# Editing a minibinder against an Actinomycetes Clp R domain-containing protein

Target sequence: MFERFTDHARRAVVLAQDEGKLLNHDYIGTEHLLLGILREGEGVAARVLADLAVDLKEVRDRVETIIGRGAHEPSGHVPFTPRAKQVLQLSLEQSIQLGHREIGTEHLLLALIVEGQGVAAQVLNAMDVHTAAVRARVLELHTPAVDSAAARPVRGPSLIEQRIAALERRVTELEQRLAGGRDEG

Starting binder: MPVNLSPEEKLKIVIDAYLRYQFYGPENSEQYFKDLKEEFKKSGMPDVWEAIKKFFKETGTYPEYLD

Computed backbone of the complex, before any changes:
């Protein structure tokens, strides 16, 4: 799925990881994804949120009030929570439902609200940011025909990128089988 | 299509590898990175592999099997 991300969406998710470290959290949740989108600041989601008067400092303050800071700076791998992983997967579904070829920050934002139960959704609801308003602004700012043209990416993945994508697909298929067995297990 | 990658394509590969690592975790990524290292070695692009390692160092997350 990450190969379909826009550059803004990739940066937002990387910044979400950094926001978790800044809060001394040993996990990356939906609240960190929201902070990453706002900190990245230049994707469609940041524009939508700015139009809806959502401010990074206010969101960070609300997040800290709800979940606090951790005691110690984490070391090593800091995993996504199951809910954050679900949001990342839902962002692909949001792009498909809208007929968009790439997964942008707008699809991450929609996924946060559609998921509906994480800290990010709680903060956005408390600030009166709802699915209908976000979707309407996304559609106004997004031109599906232009975005589906070759306006953004290079004409296609290189041979190396194709090989990497194939490896990722194979590992994803194996992990889905393992997760399904483990979840029912 | 030529094997040479633009700087933007290289950065996309580096970030995608990092995000995949963070999504699946260290224990589910070792074989992927071993295969990826060999792929860039065979394709004459060790600079992309070194960029992946550098990015992991900058994020503070560096599994030993990248070496």
């Amino acid at each position: 799925m990450f190969e379909r991300f826009t550059d803004h969406a990739r940066r937002a998710v990387v910044l979400a990881q950094d926001e978790g470290k800044l809060l001394n959290h040993d996990y990356i949740g939906t609240e960190h994804l929201l902070l990453g989108i706002l900190r990245e600041g230049e994707g469609v989601a940041a524009r939508v949120l700015a139009d809806l008067a959502v401010d990074l400092k206010e969101v960070r303050d609300r997040v800290e009030t709800i979940i606090g800071r951790g005691a110690h700076e984490p070391s090593g791998h800091v995993p996504f929570t199951p809910r954050a992983k679900q949001v990342l997967q839902l962002s692909l579904e949001q792009s498909i439902q809208l007929g968009h070829r790439e997964i942008g920050t707008e699809h991450l934002l929609l996924a946060l609200i559609v998921e509906g139960q994480g800290v990010a959704a709680q903060v956005l609801n408390a600030m009166d940011v709802h699915t209908a308003a976000v979707r309407a602004r996304v559609l106004e700012l997004h031109t599906p025909a232009v975005d589906s043209a070759a306006a953004r990416p290079v004409r296609g993945p290189s041979l190396i990128e194709q090989r990497i994508a194939a490896l990722e697909r194979r590992v994803t298929e194996l992990e889905q089988r393992l997760a399904g067995g483990r979840d029912e297990g | 299509m030529p094997v040479n990658l633009s700087p933007e394509e290289k950065l996309k590969i580096v970030i995608d590898a990092y995000l995949r690592y963070q999504f699946y975790g260290p224990e589910n990524s070792e074989q992927y990175f071993k295969d990826l290292k060999e792929e860039f070695k065979k394709s004459g692009m060790p600079d992309v592999w070194e960029a992946i390692k550098k990015f992991f160092k900058e994020t503070g997350t560096y599994p030993e099997y990248l070496d």

All structures and binding outcomes here are computed predictions, not measurements.

## Variant 1

Consider the binder edits Phe23Leu and Leu36Met. Phe23, in helix 1, nestles among target Met1, Phe2, Lys85, Leu88 and Gln89; Leu36, in helix 2, touches target Ile164. Does the pair raise, lower or preserve binding?

It lowers predicted binding sharply, so the starting design remains the current lead. No reliable bound arrangement emerges. Leucine may underfill the ring's pocket, though either edit could be responsible.

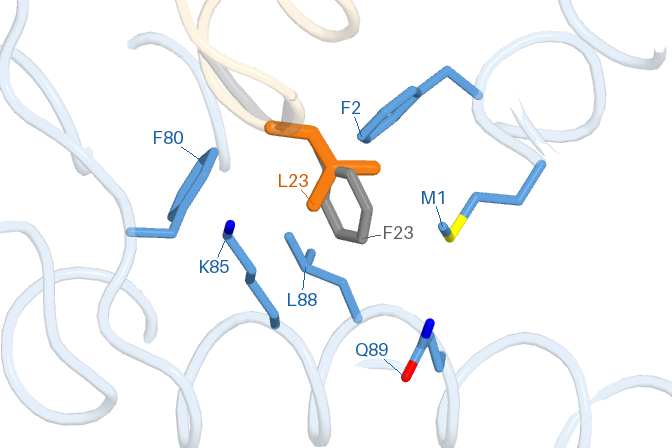
Phe23Leu overlaid on the earlier pose near target Phe2, Lys85 and Leu88, with the old side chain gray, the new orange and target residues blue. These views use one predicted model apiece and draw its polar contacts as dashes; only those that persist from model to model count as bonds in the text.

## Variant 2

Binder Asp16, in helix 1, touches target Phe2 and forms a salt bridge with target Arg10. Does Asp16Thr favour or disfavour binding?

It favours predicted binding and is carried forward. Thr16 gives up the bridge and rests against target Phe2 and Glu3. Removing a negative charge beside that glutamate plausibly outweighs the loss.

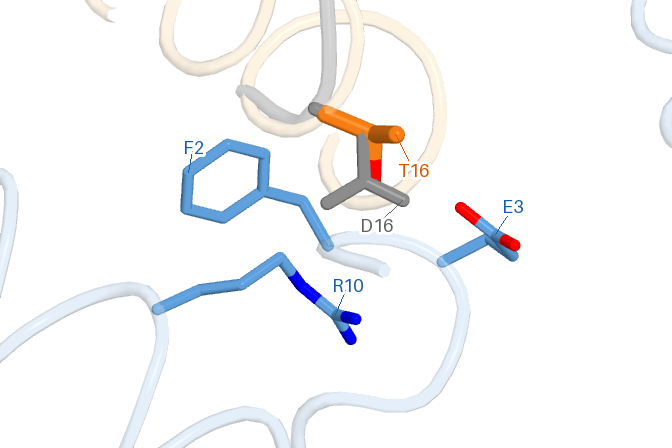
Asp16Thr near target Phe2, Glu3 and Arg10, with the old binder overlaid on the new pose.

## Variant 3

Binder Phe23 fills its pocket, loop residue Gly25 grazes target His77, and Phe40 in helix 2 lacks a consistent partner. True or false: Phe23Arg, Gly25His and Phe40Leu together change binding very little?

False; predicted binding deteriorates greatly, and the edits are dropped. The binder cannot be placed with confidence. Burying arginine's charge in a largely nonpolar pocket is one possible cause.

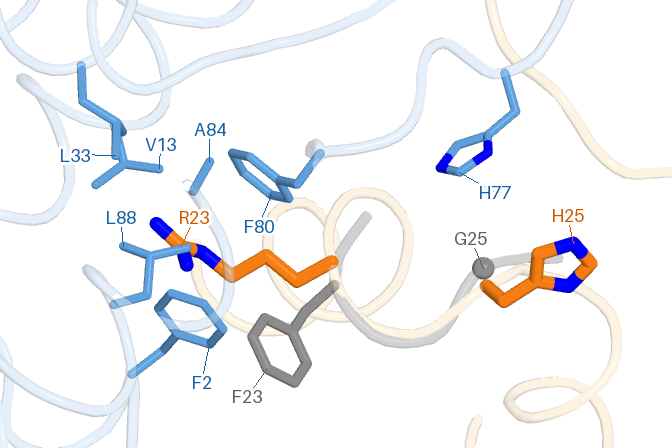
Phe23Arg and Gly25His overlaid on the earlier pose near target Phe2, His77, Phe80 and Leu88.

## Variant 4

Imagine the current lead with only Glu39Gln, neutralising a helix 2 residue that touches target Leu174. How would its affinity compare?

Predicted affinity is roughly unchanged, and the edit is not kept. The binder shifts, leaving Gln39 without a regular contact, which suggests the old one contributes little.

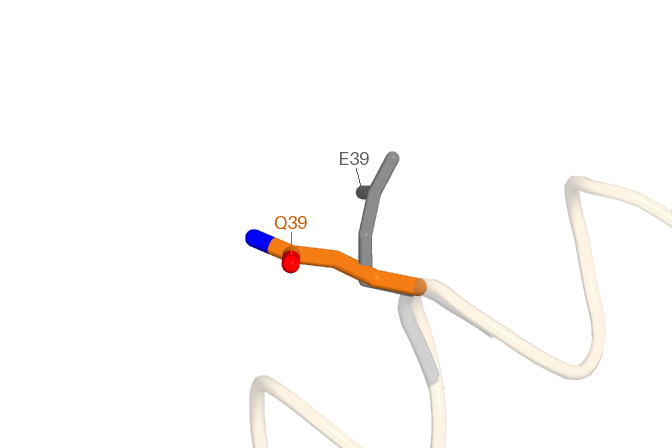
Glu39Gln, with the old binder overlaid on the new pose and no target residue close enough to draw.

## Variant 5

Consider Glu9Leu, Gln22Ile and Pro26Ser. In helix 1, Glu9 grazes target Glu161 and Ile164, while Gln22 hydrogen-bonds to target Gln17 and His77. Pro26, in helix 2, leans on that histidine. Is binding raised, lowered or preserved?

Predicted binding is lowered, so the current lead stands. Leu9 meets target Glu161 and Ile22 meets target His77 and Phe80, but Ser26 disengages. Losing the proline's packing or the glutamine's reach to target Gln17 may be the cost.

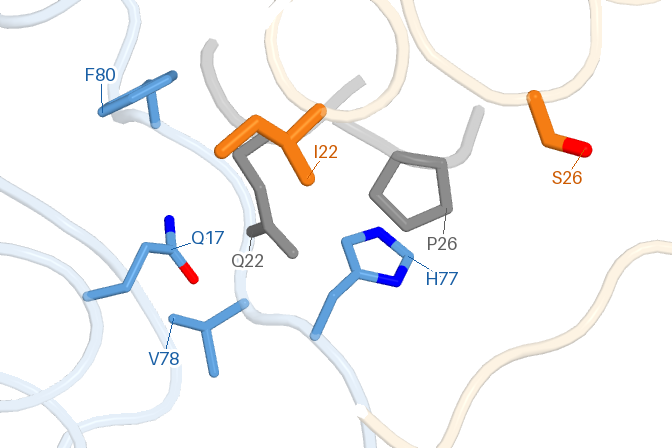
Gln22Ile and Pro26Ser beside target Gln17, His77, Val78 and Phe80.

## Variant 6

Binder Tyr18, in helix 1, hydrogen-bonds to target Gln17, and Pro26 rests on target His77. Do Tyr18Gln and Pro26Asp favour or disfavour binding?

They strongly disfavour predicted binding and are discarded. Gln18 keeps the hydrogen bond, but Asp26 loses the histidine contact, and binder Gln22 loses a hydrogen bond there too. A looser hold on this target loop may explain the decline.

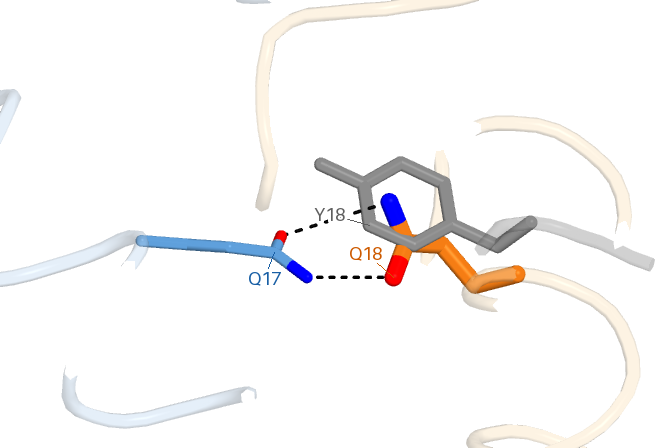
Tyr18Gln beside target Gln17.

## Variant 7

Binder Ile13, in helix 1, only brushes target Leu167, and Phe40 has no regular partner. True or false: Ile13Val with Phe40Tyr changes binding very little?

True, as modelled, and the current lead stays. The binder shifts and neither new side chain engages consistently, so both positions seem peripheral in this arrangement.

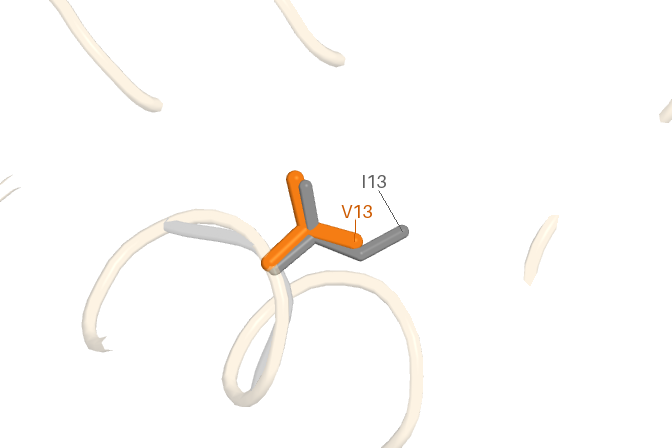
Ile13Val, with the old binder overlaid on the new pose and no target residue within drawing range.

## Variant 8

Imagine making Lys12Arg, Gln22Met and Phe23Tyr in helix 1. Lys12 lies against target Arg10 and pairs with target Glu168, Gln22 bonds to target Gln17 and His77, and Phe23 occupies its pocket. How would affinity compare?

Predicted affinity is higher, and all three edits carry forward. The binder shifts: Arg12 pairs with target Glu161, Met22 lies against target Gln17 and Phe80, and Tyr23 adds a hydrogen bond to target Gln89. Keeping the ring while reaching a polar neighbour probably helps, although no edit is tested alone.

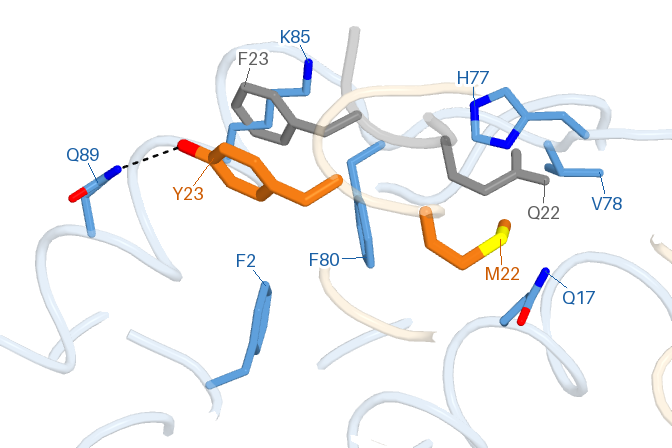
Phe23Tyr and Gln22Met among target Phe2, Gln17, Phe80, Lys85 and Gln89.

## Variant 9

Consider Leu19Lys, Asn28Asp and Leu36Gly. Leu19, in helix 1, contacts target Phe2, Arg10 and Val13. In helix 2, Asn28 skims target Glu175 and Leu36 touches target Ile164. Does binding rise, fall or hold?

Predicted binding falls steeply, and nothing is kept. No dependable complex emerges. Lysine probably suits neither the nonpolar patch nor the neighbouring arginine, while glycine removes packing and may loosen helix 2.

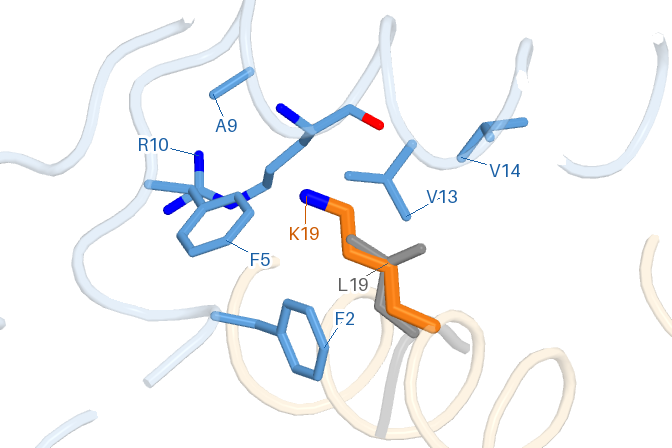
Leu19Lys overlaid on the earlier pose near target Phe2, Arg10, Val13 and Val14.

## Variant 10

Binder Ile15, in helix 1, rests on target Arg10, while loop residue Thr61 grazes target Gly76. Do Ile15Val and Thr61Ser favour or disfavour binding?

They favour predicted binding and join the current lead. Val15 retains the arginine contact, and Ser61 hydrogen-bonds to the backbone of target His77. That bond may help, though the two edits' effects cannot be separated.

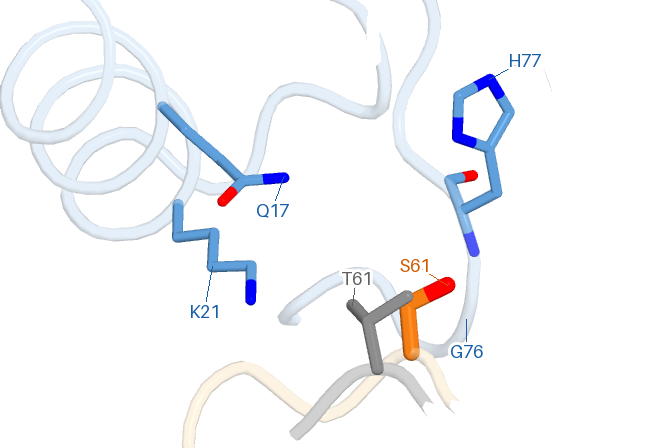
Thr61Ser near target Gln17, Lys21, Gly76 and His77.

## Variant 11

In binder helix 1, Glu8 has no steady partner and Arg20 forms salt bridges with target Glu168 and Glu175. Ser43, in helix 2, brushes target Ile160 and Arg163. True or false: Glu8Lys, Arg20Lys and Ser43Thr change binding very little?

True; predicted binding is comparable, and the edits are set aside. Lys8 pairs with target Asp7, Lys20 switches to target Glu3, and Thr43 stays marginal. The new bridges may simply offset the lost ones.

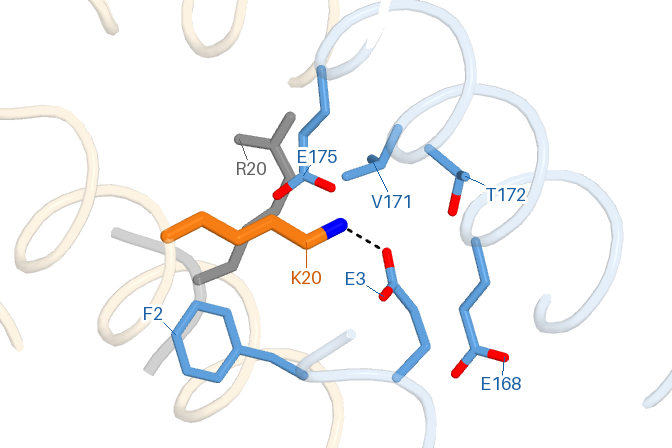
Arg20Lys among target Glu3, Glu168 and Glu175.

## Variant 12

Imagine the current lead with Tyr24His, Pro26Glu and Tyr32Leu. Tyr24, in helix 1, skims target Thr172. In helix 2, Pro26 touches target His77 and Tyr32 covers target Glu168 and Val171. How would affinity compare?

Predicted affinity is far lower, and the variant is dropped. Without a trustworthy placement, contacts cannot identify the cause, though losing the proline or Tyr32's broad ring could matter.

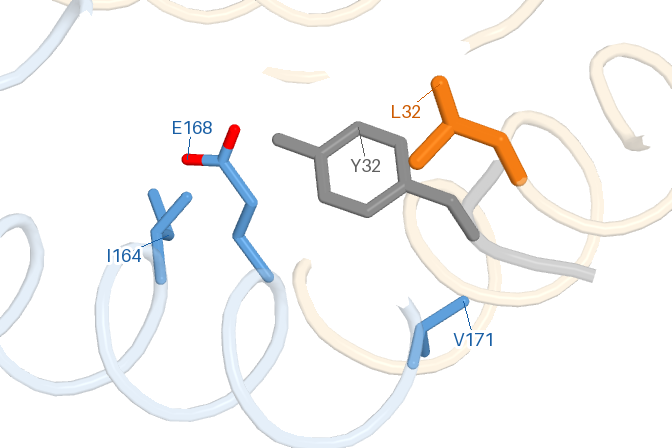
Tyr32Leu overlaid on the earlier pose near target Ile164, Glu168 and Val171.

## Variant 13

Consider Ile13Val, Arg20Asp and Ser61Tyr. Ile13 now touches target Glu161 and Ile164, Arg20 bridges target Glu168 and Glu175, and Ser61 bonds to target His77. Is binding raised, lowered or preserved?

Predicted binding is greatly lowered, leaving the current lead in place. The binder shifts, Val13 disengages, Tyr61 meets target Gly76, and salt bridges vanish at binder positions 12 and 20. Repulsion between Asp20 and the target's glutamates is a likely contributor.

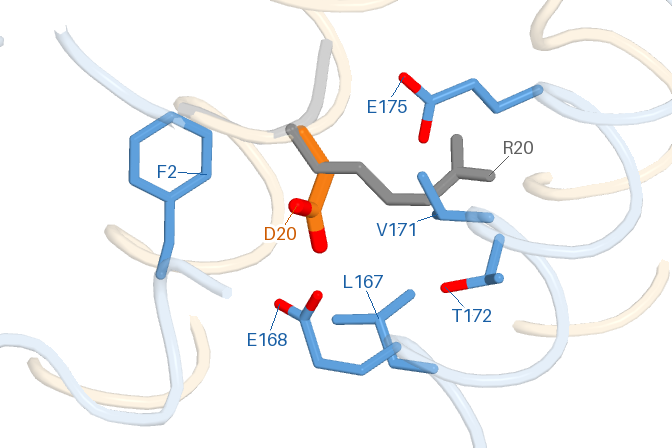
Arg20Asp near target Phe2, Glu168 and Glu175.

## Variant 14

Binder Tyr18 touches and hydrogen-bonds to target Gln17, while Leu36 sits against target Ile164 and Leu167. Do Tyr18Phe and Leu36Ile favour or disfavour binding?

They disfavour predicted binding and are not retained. Phe18 keeps the contact but lacks the bonding hydroxyl, and Ile36, branching nearer its backbone, scarcely reaches its partners. Either loss could account for the result.

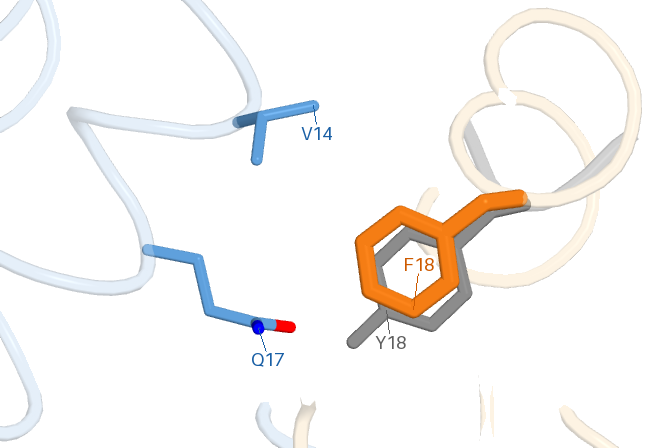
Tyr18Phe beside target Val14 and Gln17.

## Variant 15

Binder Arg20 pairs with target Glu168 and Glu175, Asp35 in helix 2 touches target Leu167, and Ser61 bonds to target His77. True or false: Arg20Lys, Asp35Asn and Ser61Pro change binding very little?

False; predicted binding improves, and all three are kept. Lys20 bridges target Glu3 and Glu168, Asn35 retains the leucine contact, and Pro61 trades the hydrogen bond for packing against target Gly76 and His77. Since Arg20Lys also appears in neutral variant 11, the gain may involve the loop packing or the charge removed beside target Leu167.

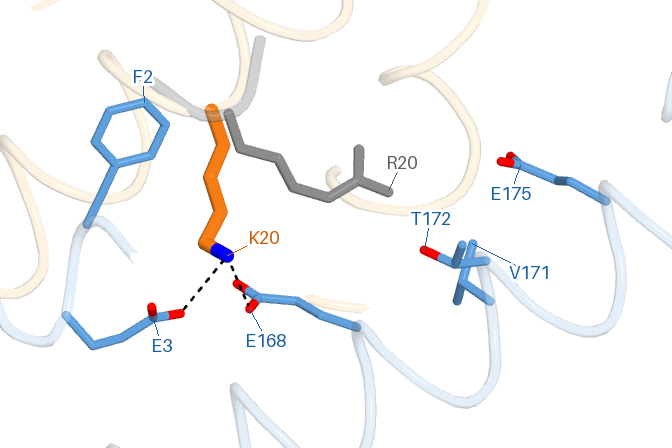
Arg20Lys with target Phe2, Glu3, Glu168 and Glu175.

## What the target wants

Variant 15 is the best overall, with far better predicted binding than the start.

Its sequence: MPVNLSPEEKLRIVVTAYLKYMYYGPENSEQYFKNLKEEFKKSGMPDVWEAIKKFFKETGPYPEYLD

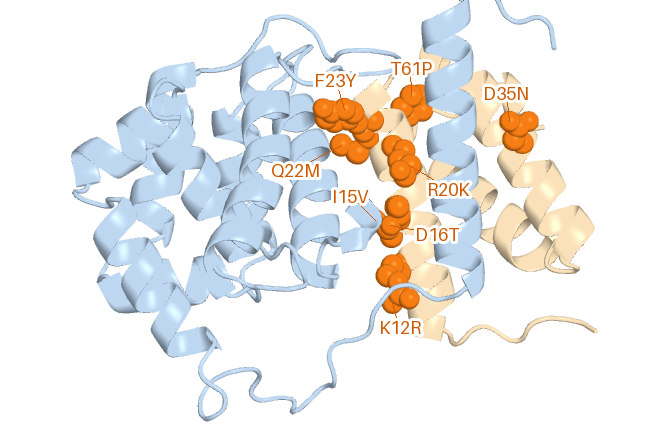
The final complex, with the target pale blue, the binder pale orange and side chains that differ from the start as orange spheres.

On binder helix 1, the predictions favour an aromatic ring at 23 beside target Phe2 and Leu88, with tyrosine also reaching target Gln89. They favour nonpolar Leu19 and Met22 over target Val13 and Val14, a hydrogen-bonding Tyr18, and positive charges at 12 and 20 facing target glutamates. Threonine in place of aspartate at 16 is the only gain traced to a single edit.

Elsewhere, they favour binder Tyr32 and Leu36 against target Ile164, and Pro26 plus a compact residue at 61 against target His77. Although the evidence comes from combined edits, the predictions argue against positive charge at binder positions 19 or 23, negative charge at 20, losing the ring at 23 or 32, and replacing Pro26 or Leu36.